Substitutions in a nanobody designed against a Thalassotalea YqcC family protein

The target is a YqcC family protein from Thalassotalea. The modelled binding site combines helical surface with neighbouring loops, and the binder is a nanobody of 124 residues. All structures and binding outcomes described here come from prediction rather than measurement.

Target sequence: MNKSQQLKDLLVALQSELEVLALWQTELPSAAQLASTQPFCVDTLRFEQWLQFIFIPRISAMMDAKQPLPSQISLCPMAEESFKSHGEKAAKLINTIADIDELLSGQRHQTLFVQPQEFRL

Starting nanobody: QVQLVESGGGLVQAGGSLRLSCAASRRTSDFFDMAWFRQAPGKEREFVAKINLFLGVTTYGDSVKGRFTISRDNAEYLVYLQMDSLKPEDTAVYYCAASDDISGSSSEESYDYWGQGTQVTVSS

Computed backbone of the complex, before any changes:
Amino acid sequence: MNKSQQLKDLLVALQSELEVLALWQTELPSAAQLASTQPFCVDTLRFEQWLQFIFIPRISAMMDAKQPLPSQISLCPMAEESFKSHGEKAAKLINTIADIDELLSGQRHQTLFVQPQEFRL
Amino acid sequence: QVQLVESGGGLVQAGGSLRLSCAASRRTSDFFDMAWFRQAPGKEREFVAKINLFLGVTTYGDSVKGRFTISRDNAEYLVYLQMDSLKPEDTAVYYCAASDDISGSSSEESYDYWGQGTQVTVSS
């Protein structure tokens, strides 16, 4: 399975895990929220909103256009902090995000819910 | 390697208008963001405007909001800064910048590629 197909599968899994946790929303953030000057729009969006409305659509569009994918990415530290209150319920979500980090950057900056290599997708 | 070249700078009277262009050696949609920064003599470089090319979202620094407009051409190699209602305080070297950083920060440290700058001088 090539990198692009693995990433497509991981983005499907990412959406699914956000839906399971009721973190996927139907309402679009406002233009003002999306115009944030801060990384990950941390002053205007929750991290799951950034994933849903910025990250997933941009990566999907890059794959569709066959553009080079980002190789300097580390989402997992932000995910671990943002989903801290969900405890173990967020384990699959965090593992999916760590899989995306590893696929794209070759590095896994995960500290929570670390699984043996043979159980990762 | 990526090259960004600004043009369109010059001398203009206060209240006037000027349009800057940034020509990129790579399609502008291949970047996550493109932006304009400016630096007046003796001052720190300040953020002016950016455009997120996938969402079409534009962001402006407070000092230029309502007067400046960032846009792109359909040919995907040019980004513009339309500057209206110019003030002497807008006098600066204007820099085009582009980022491969998906986080979307407007700090100058998040921009990977920079042009050499074009001078804008607004006389009173």

Numbering is sequential along each chain and follows no antibody scheme. The site includes helical target residues such as I54, F55, R58 and M62, and the target loops S36 to C41 and Q67 to I73. Substitutions are always in the nanobody, and each mutant is built from and compared with the parent sequence, meaning the best design so far.

The F54N mutant is predicted to bind the target worse than the parent sequence. In CDR2, F54 rests against target R58 and A61, whereas the mutant has no reliable placement. A small polar amide probably cannot replace the packing surface of the ring.

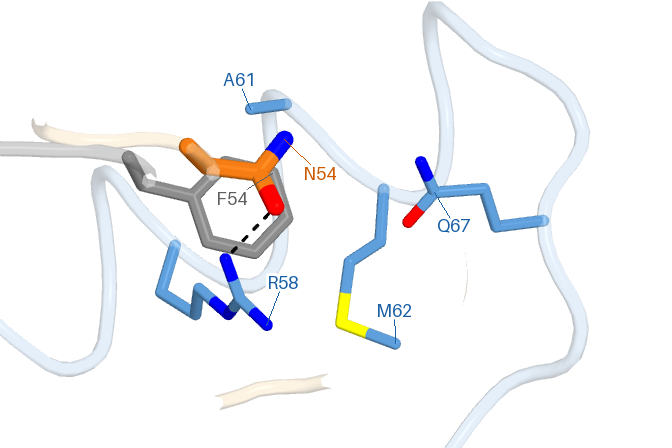
F54N near target R58, A61, M62 and Q67, with the old side chain gray, the new one orange and target residues blue. In every panel, a dashed line is a polar contact in that particular model; a bond that most other predictions lack is treated as absent in the text.

With G104T, the modelled association deteriorates. G104 in CDR3 only grazes target S36, T37 and Q38, yet its replacement leaves the binding mode uncertain. The loop may need the small size or backbone freedom of glycine.

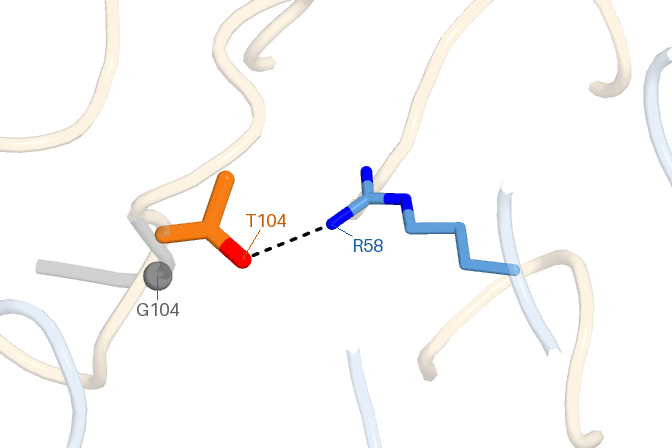
G104T with target R58.

The nanobody carrying F54Y underperforms the parent sequence in predicted binding. Tyrosine retains the ring that meets target R58 and A61, but no convincing complex forms. Taken with F54N, this suggests a preference for a wholly nonpolar side chain.

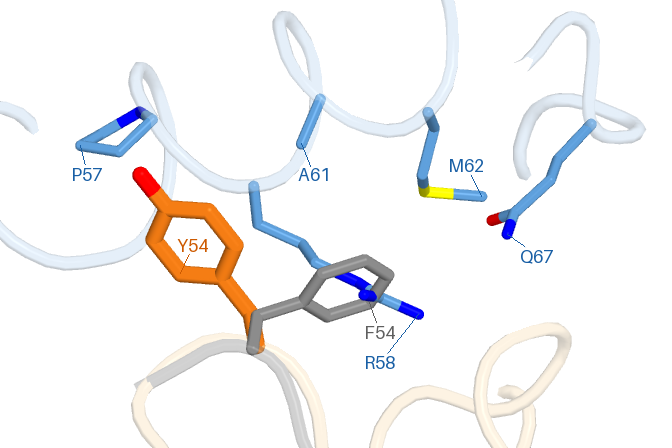
F54Y among target P57, R58, A61, M62 and Q67.

The F32V mutant is predicted to bind better and becomes the parent sequence. In CDR1, F32 lies against target R58, M62 and P70, of which valine keeps only M62. Elsewhere, nanobody L55 gains packing with target P57 and R58, and nanobody F54 shifts from target R58 to Q67. Nanobody D30 loses its hydrogen bond to target Q67, and nanobody I102 its contact with target W50. The smaller residue may let the loops settle more favorably overall.

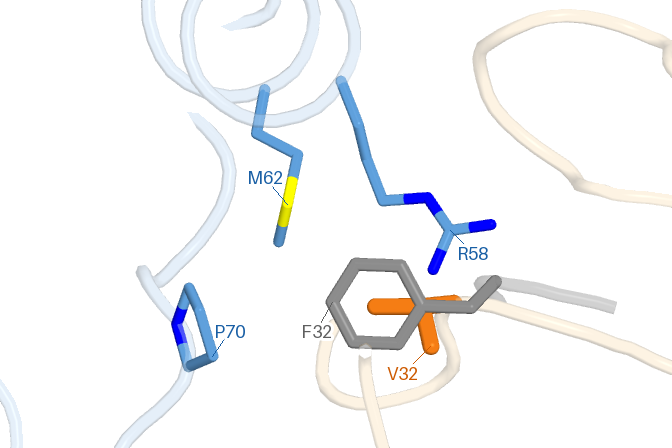
F32V beside target R58, M62 and P70.

With I102V, the computed association deteriorates sharply. I102 in CDR3 contacts target F55 and I73, and its backbone hydrogen-bonds to target R58. The mutant cannot be placed reliably, suggesting that valine, one carbon shorter, underfills this hydrophobic patch.

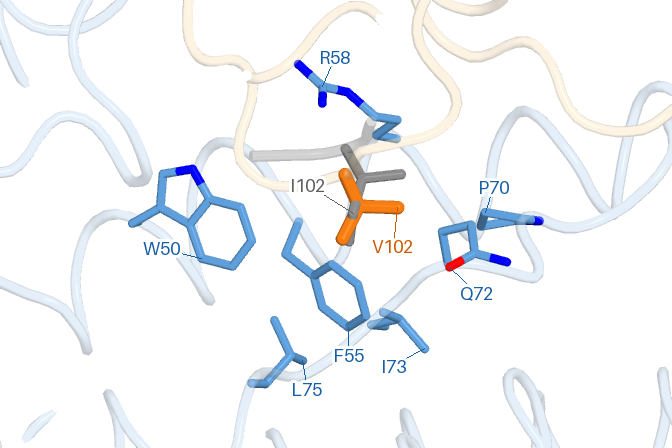
I102V among target W50, F55, R58, P70 and I73.

The nanobody carrying T59S outperforms the parent sequence in predicted binding, and the substitution is kept. Serine preserves the hydrogen bond from this CDR2 position to the backbone of target A35, while giving up packing with target A35 and T37. The hydroxyl seems to be the useful part, although the contacts do not show why losing the methyl helps.

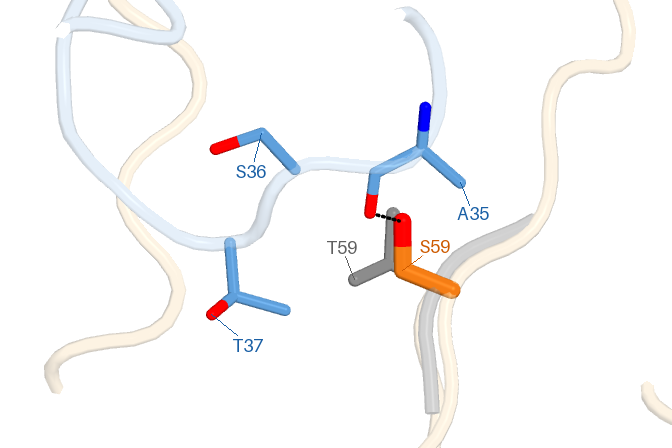
T59S beside target A35, S36 and T37.

The I102V+S103R mutant is predicted to bind far worse than the parent sequence. In the parent, nanobody I102 contacts target F55, R58 and I73, while nanobody S103 lies against target P39 and F40 and shares a backbone hydrogen bond with the latter. The mutant has no defined binding mode. Since I102V was already very damaging alone, the effect of arginine is unresolved.

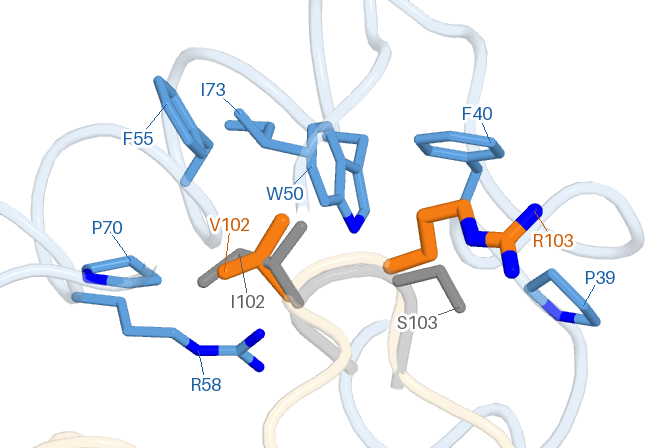
I102V+S103R with target P39, F40, F55, R58 and I73.

With T58S, the modelled association holds, and the parent sequence is retained. Both side chains at this CDR2 position merely brush target A35, so the methyl group probably contributes little.

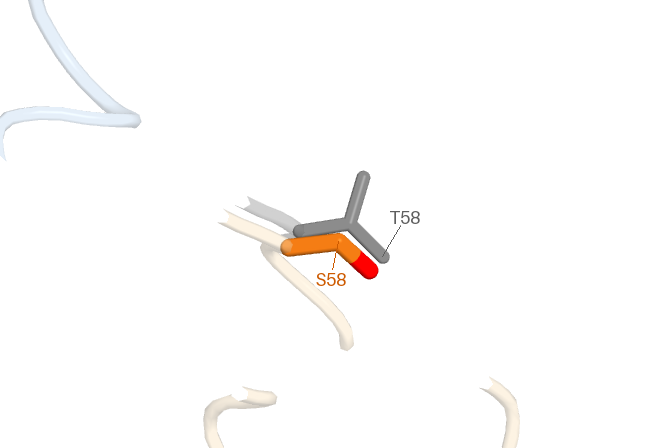
T58S, with no target residue close enough to draw.

The nanobody carrying S29G+V32I falls short of the parent sequence in predicted binding. In CDR1, S29 skims target Q67 and P68, and glycine skims only Q67. Nanobody V32 now reaches both target R58 and M62, as does isoleucine. These similar contacts do not explain the decline, and neither substitution can be singled out.

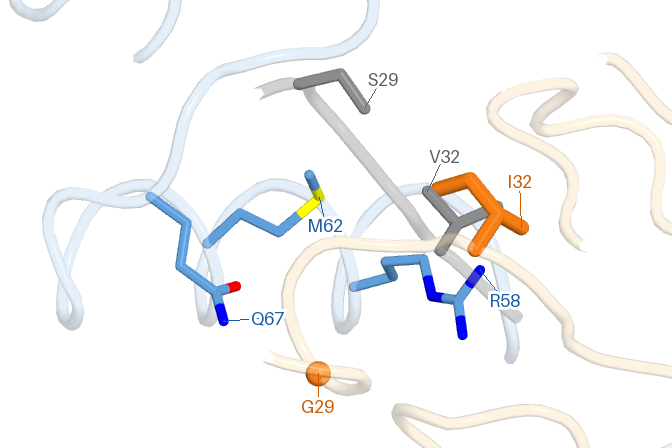
S29G+V32I near target R58, M62 and Q67.

The D33E mutant is expected to bind far worse than the parent sequence. D33 in CDR1 forms a salt bridge with target R58, and glutamate yields no dependable complex. Because the charge is unchanged, the pairing probably depends on the shorter reach of aspartate.

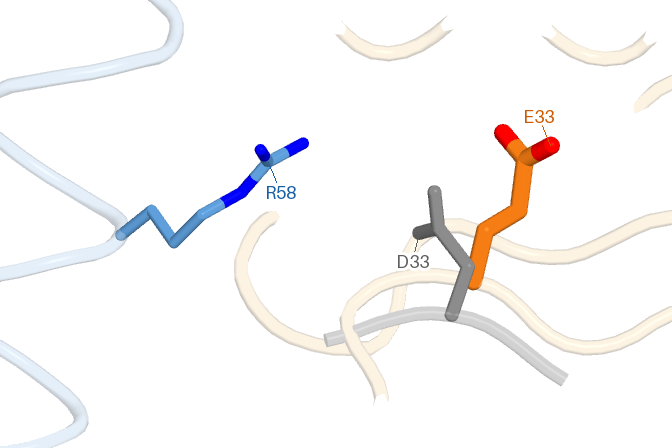
D33E beside target R58.

With D33H+S59N, the predicted association deteriorates greatly. The substitutions replace the nanobody's salt-bridge partner for target R58 and its hydrogen-bond partner for target A35, and the placement becomes uncertain. Loss of aspartate is a plausible cause given D33E, but asparagine may also contribute.

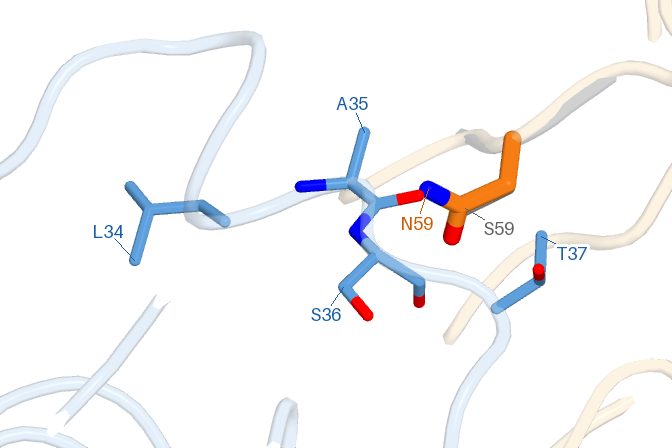
S59N near target L34, A35, S36 and T37, with the mutant laid onto the earlier design's pose.

The nanobody carrying F31W+V57I far outperforms the parent sequence in predicted binding, and both substitutions are carried forward. In CDR1, F31 has no consistent target contact, while tryptophan lightly touches target M62. In CDR2, V57 contacts target A35, and isoleucine extends this to target L34. Nanobody I102 meanwhile stops packing against target R58. Broader nonpolar coverage may explain the gain, but neither substitution is tested alone.

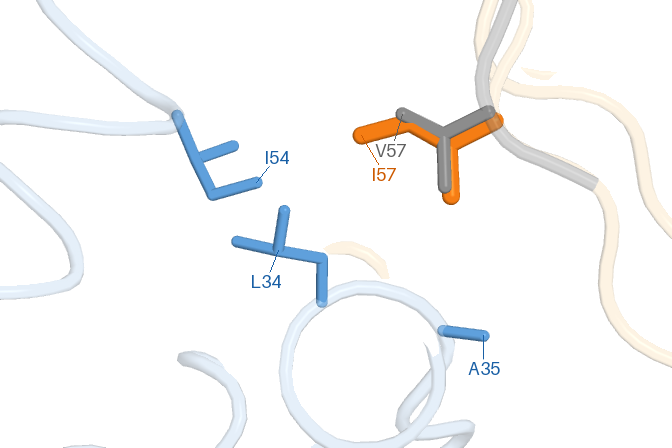
V57I beside target L34, A35 and I54.

The S103L mutant is predicted to bind far worse than the parent sequence. Serine sits against target P39 and F40, bonded backbone to backbone with F40, whereas leucine gives no credible docked structure. Such a close approach of the two chains probably leaves little room for bulk.

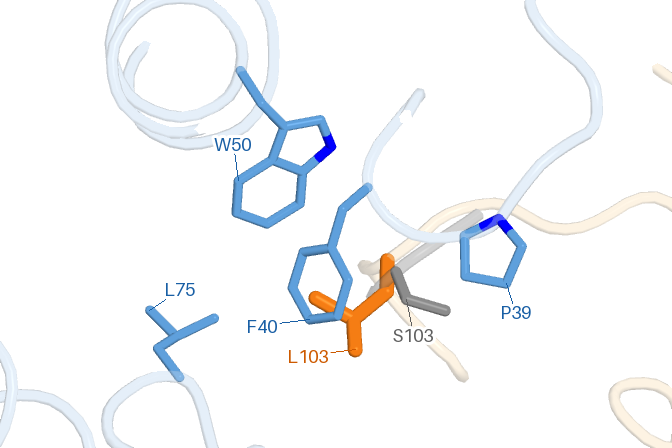
S103L among target P39, F40, W50 and L75.

With I57M+S103V, the computed association again deteriorates sharply. Nanobody I57 normally covers target L34 and A35, and nanobody S103 meets target P39 and F40, but the mutant has no settled position. Branched valine may crowd the backbone pairing, in line with S103L, although methionine's effect cannot be separated.

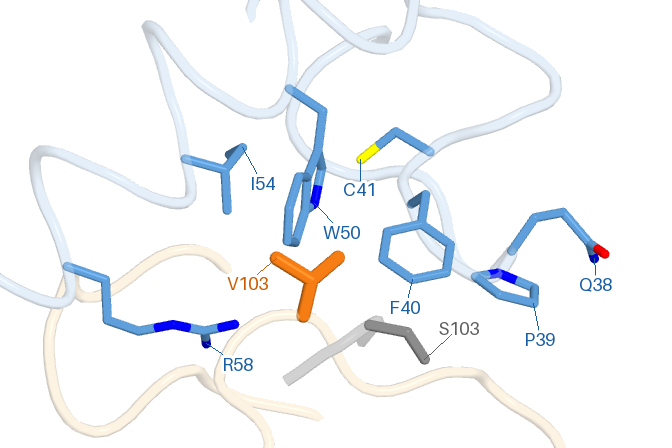
S103V near target Q38, P39, F40 and C41, with the mutant laid onto the earlier design's pose.

The nanobody carrying D30G matches the parent sequence in predicted binding and is not adopted. D30 in CDR1 rests on target P68 and P70, while glycine makes only glancing contact with these and with target M62 and L69. The aspartate's packing thus appears dispensable.

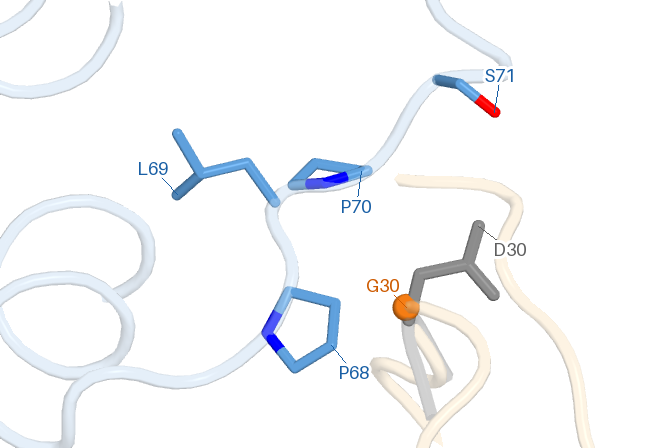
D30G beside target P68, L69, P70 and S71.

The S29T mutant is predicted to perform on par with the parent sequence, which stays unchanged. Either residue only grazes target Q67 and P68, consistent with a peripheral position that has room for a methyl group.

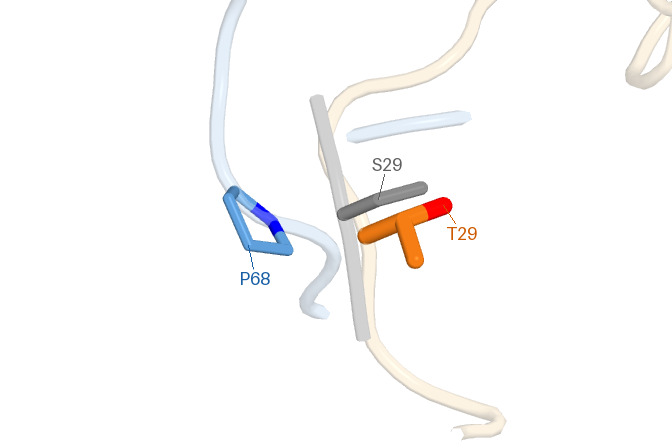
S29T near target P68.

With W31V+G104R, the modelled association deteriorates severely. In the parent, nanobody W31 brushes target M62, and nanobody G104 brushes target T37 and Q38. The mutant cannot be positioned with confidence. G104T suggests that replacing glycine is costly, but losing tryptophan may matter too.

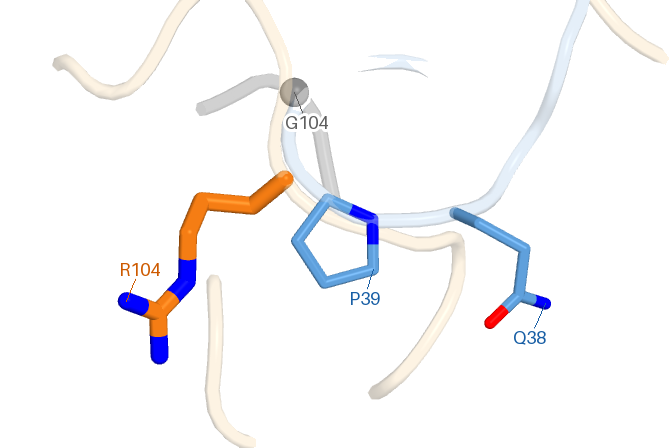
G104R near target Q38 and P39, with the mutant laid onto the earlier design's pose.

The best design overall carries F31W+F32V+V57I+T59S. It is predicted to bind far better than the starting nanobody, with a confidently modelled interface.

Final nanobody: QVQLVESGGGLVQAGGSLRLSCAASRRTSDWVDMAWFRQAPGKEREFVAKINLFLGITSYGDSVKGRFTISRDNAEYLVYLQMDSLKPEDTAVYYCAASDDISGSSSEESYDYWGQGTQVTVSS

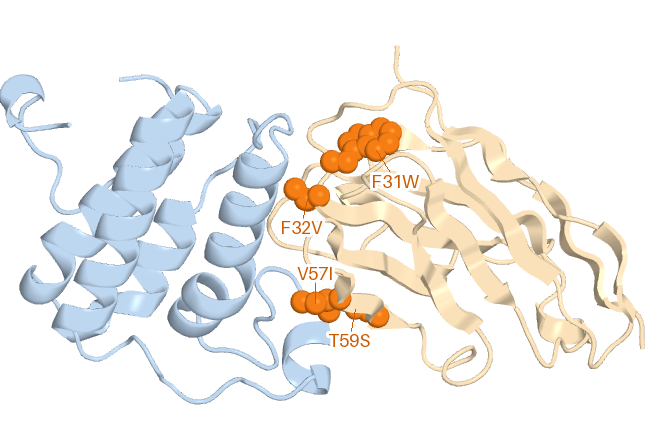
The final complex, with the target pale blue, the nanobody pale orange and the side chains that differ from the start as orange spheres.

The predictions favor a binder that surrounds target R58 with polar partners and covers the nonpolar surface nearby. On the nanobody, D33 supplies the salt bridge, while N52 and the backbone of I102 add hydrogen bonds. The favored nonpolar residues are isoleucine at 102 against target W50, F55, P70 and I73, phenylalanine at 54 against target A61, M62 and Q67, and a compact valine at 32 against target R58 and M62. Nanobody L55, which is not varied, covers target I54, P57 and R58.

Along target L34 to F40, the predictions favor small residues that allow hydrogen bonds to the backbone. The nanobody has serines at 59, 103 and the unvaried 106, together with glycine at 104. Isoleucine at 57 and tryptophan at 31 are favored as a pair, while S29T, D30G and T58S make little difference. The changes to avoid, as modelled, are lengthening nanobody D33, shortening I102, adding polarity at F54, and enlarging S103 or G104.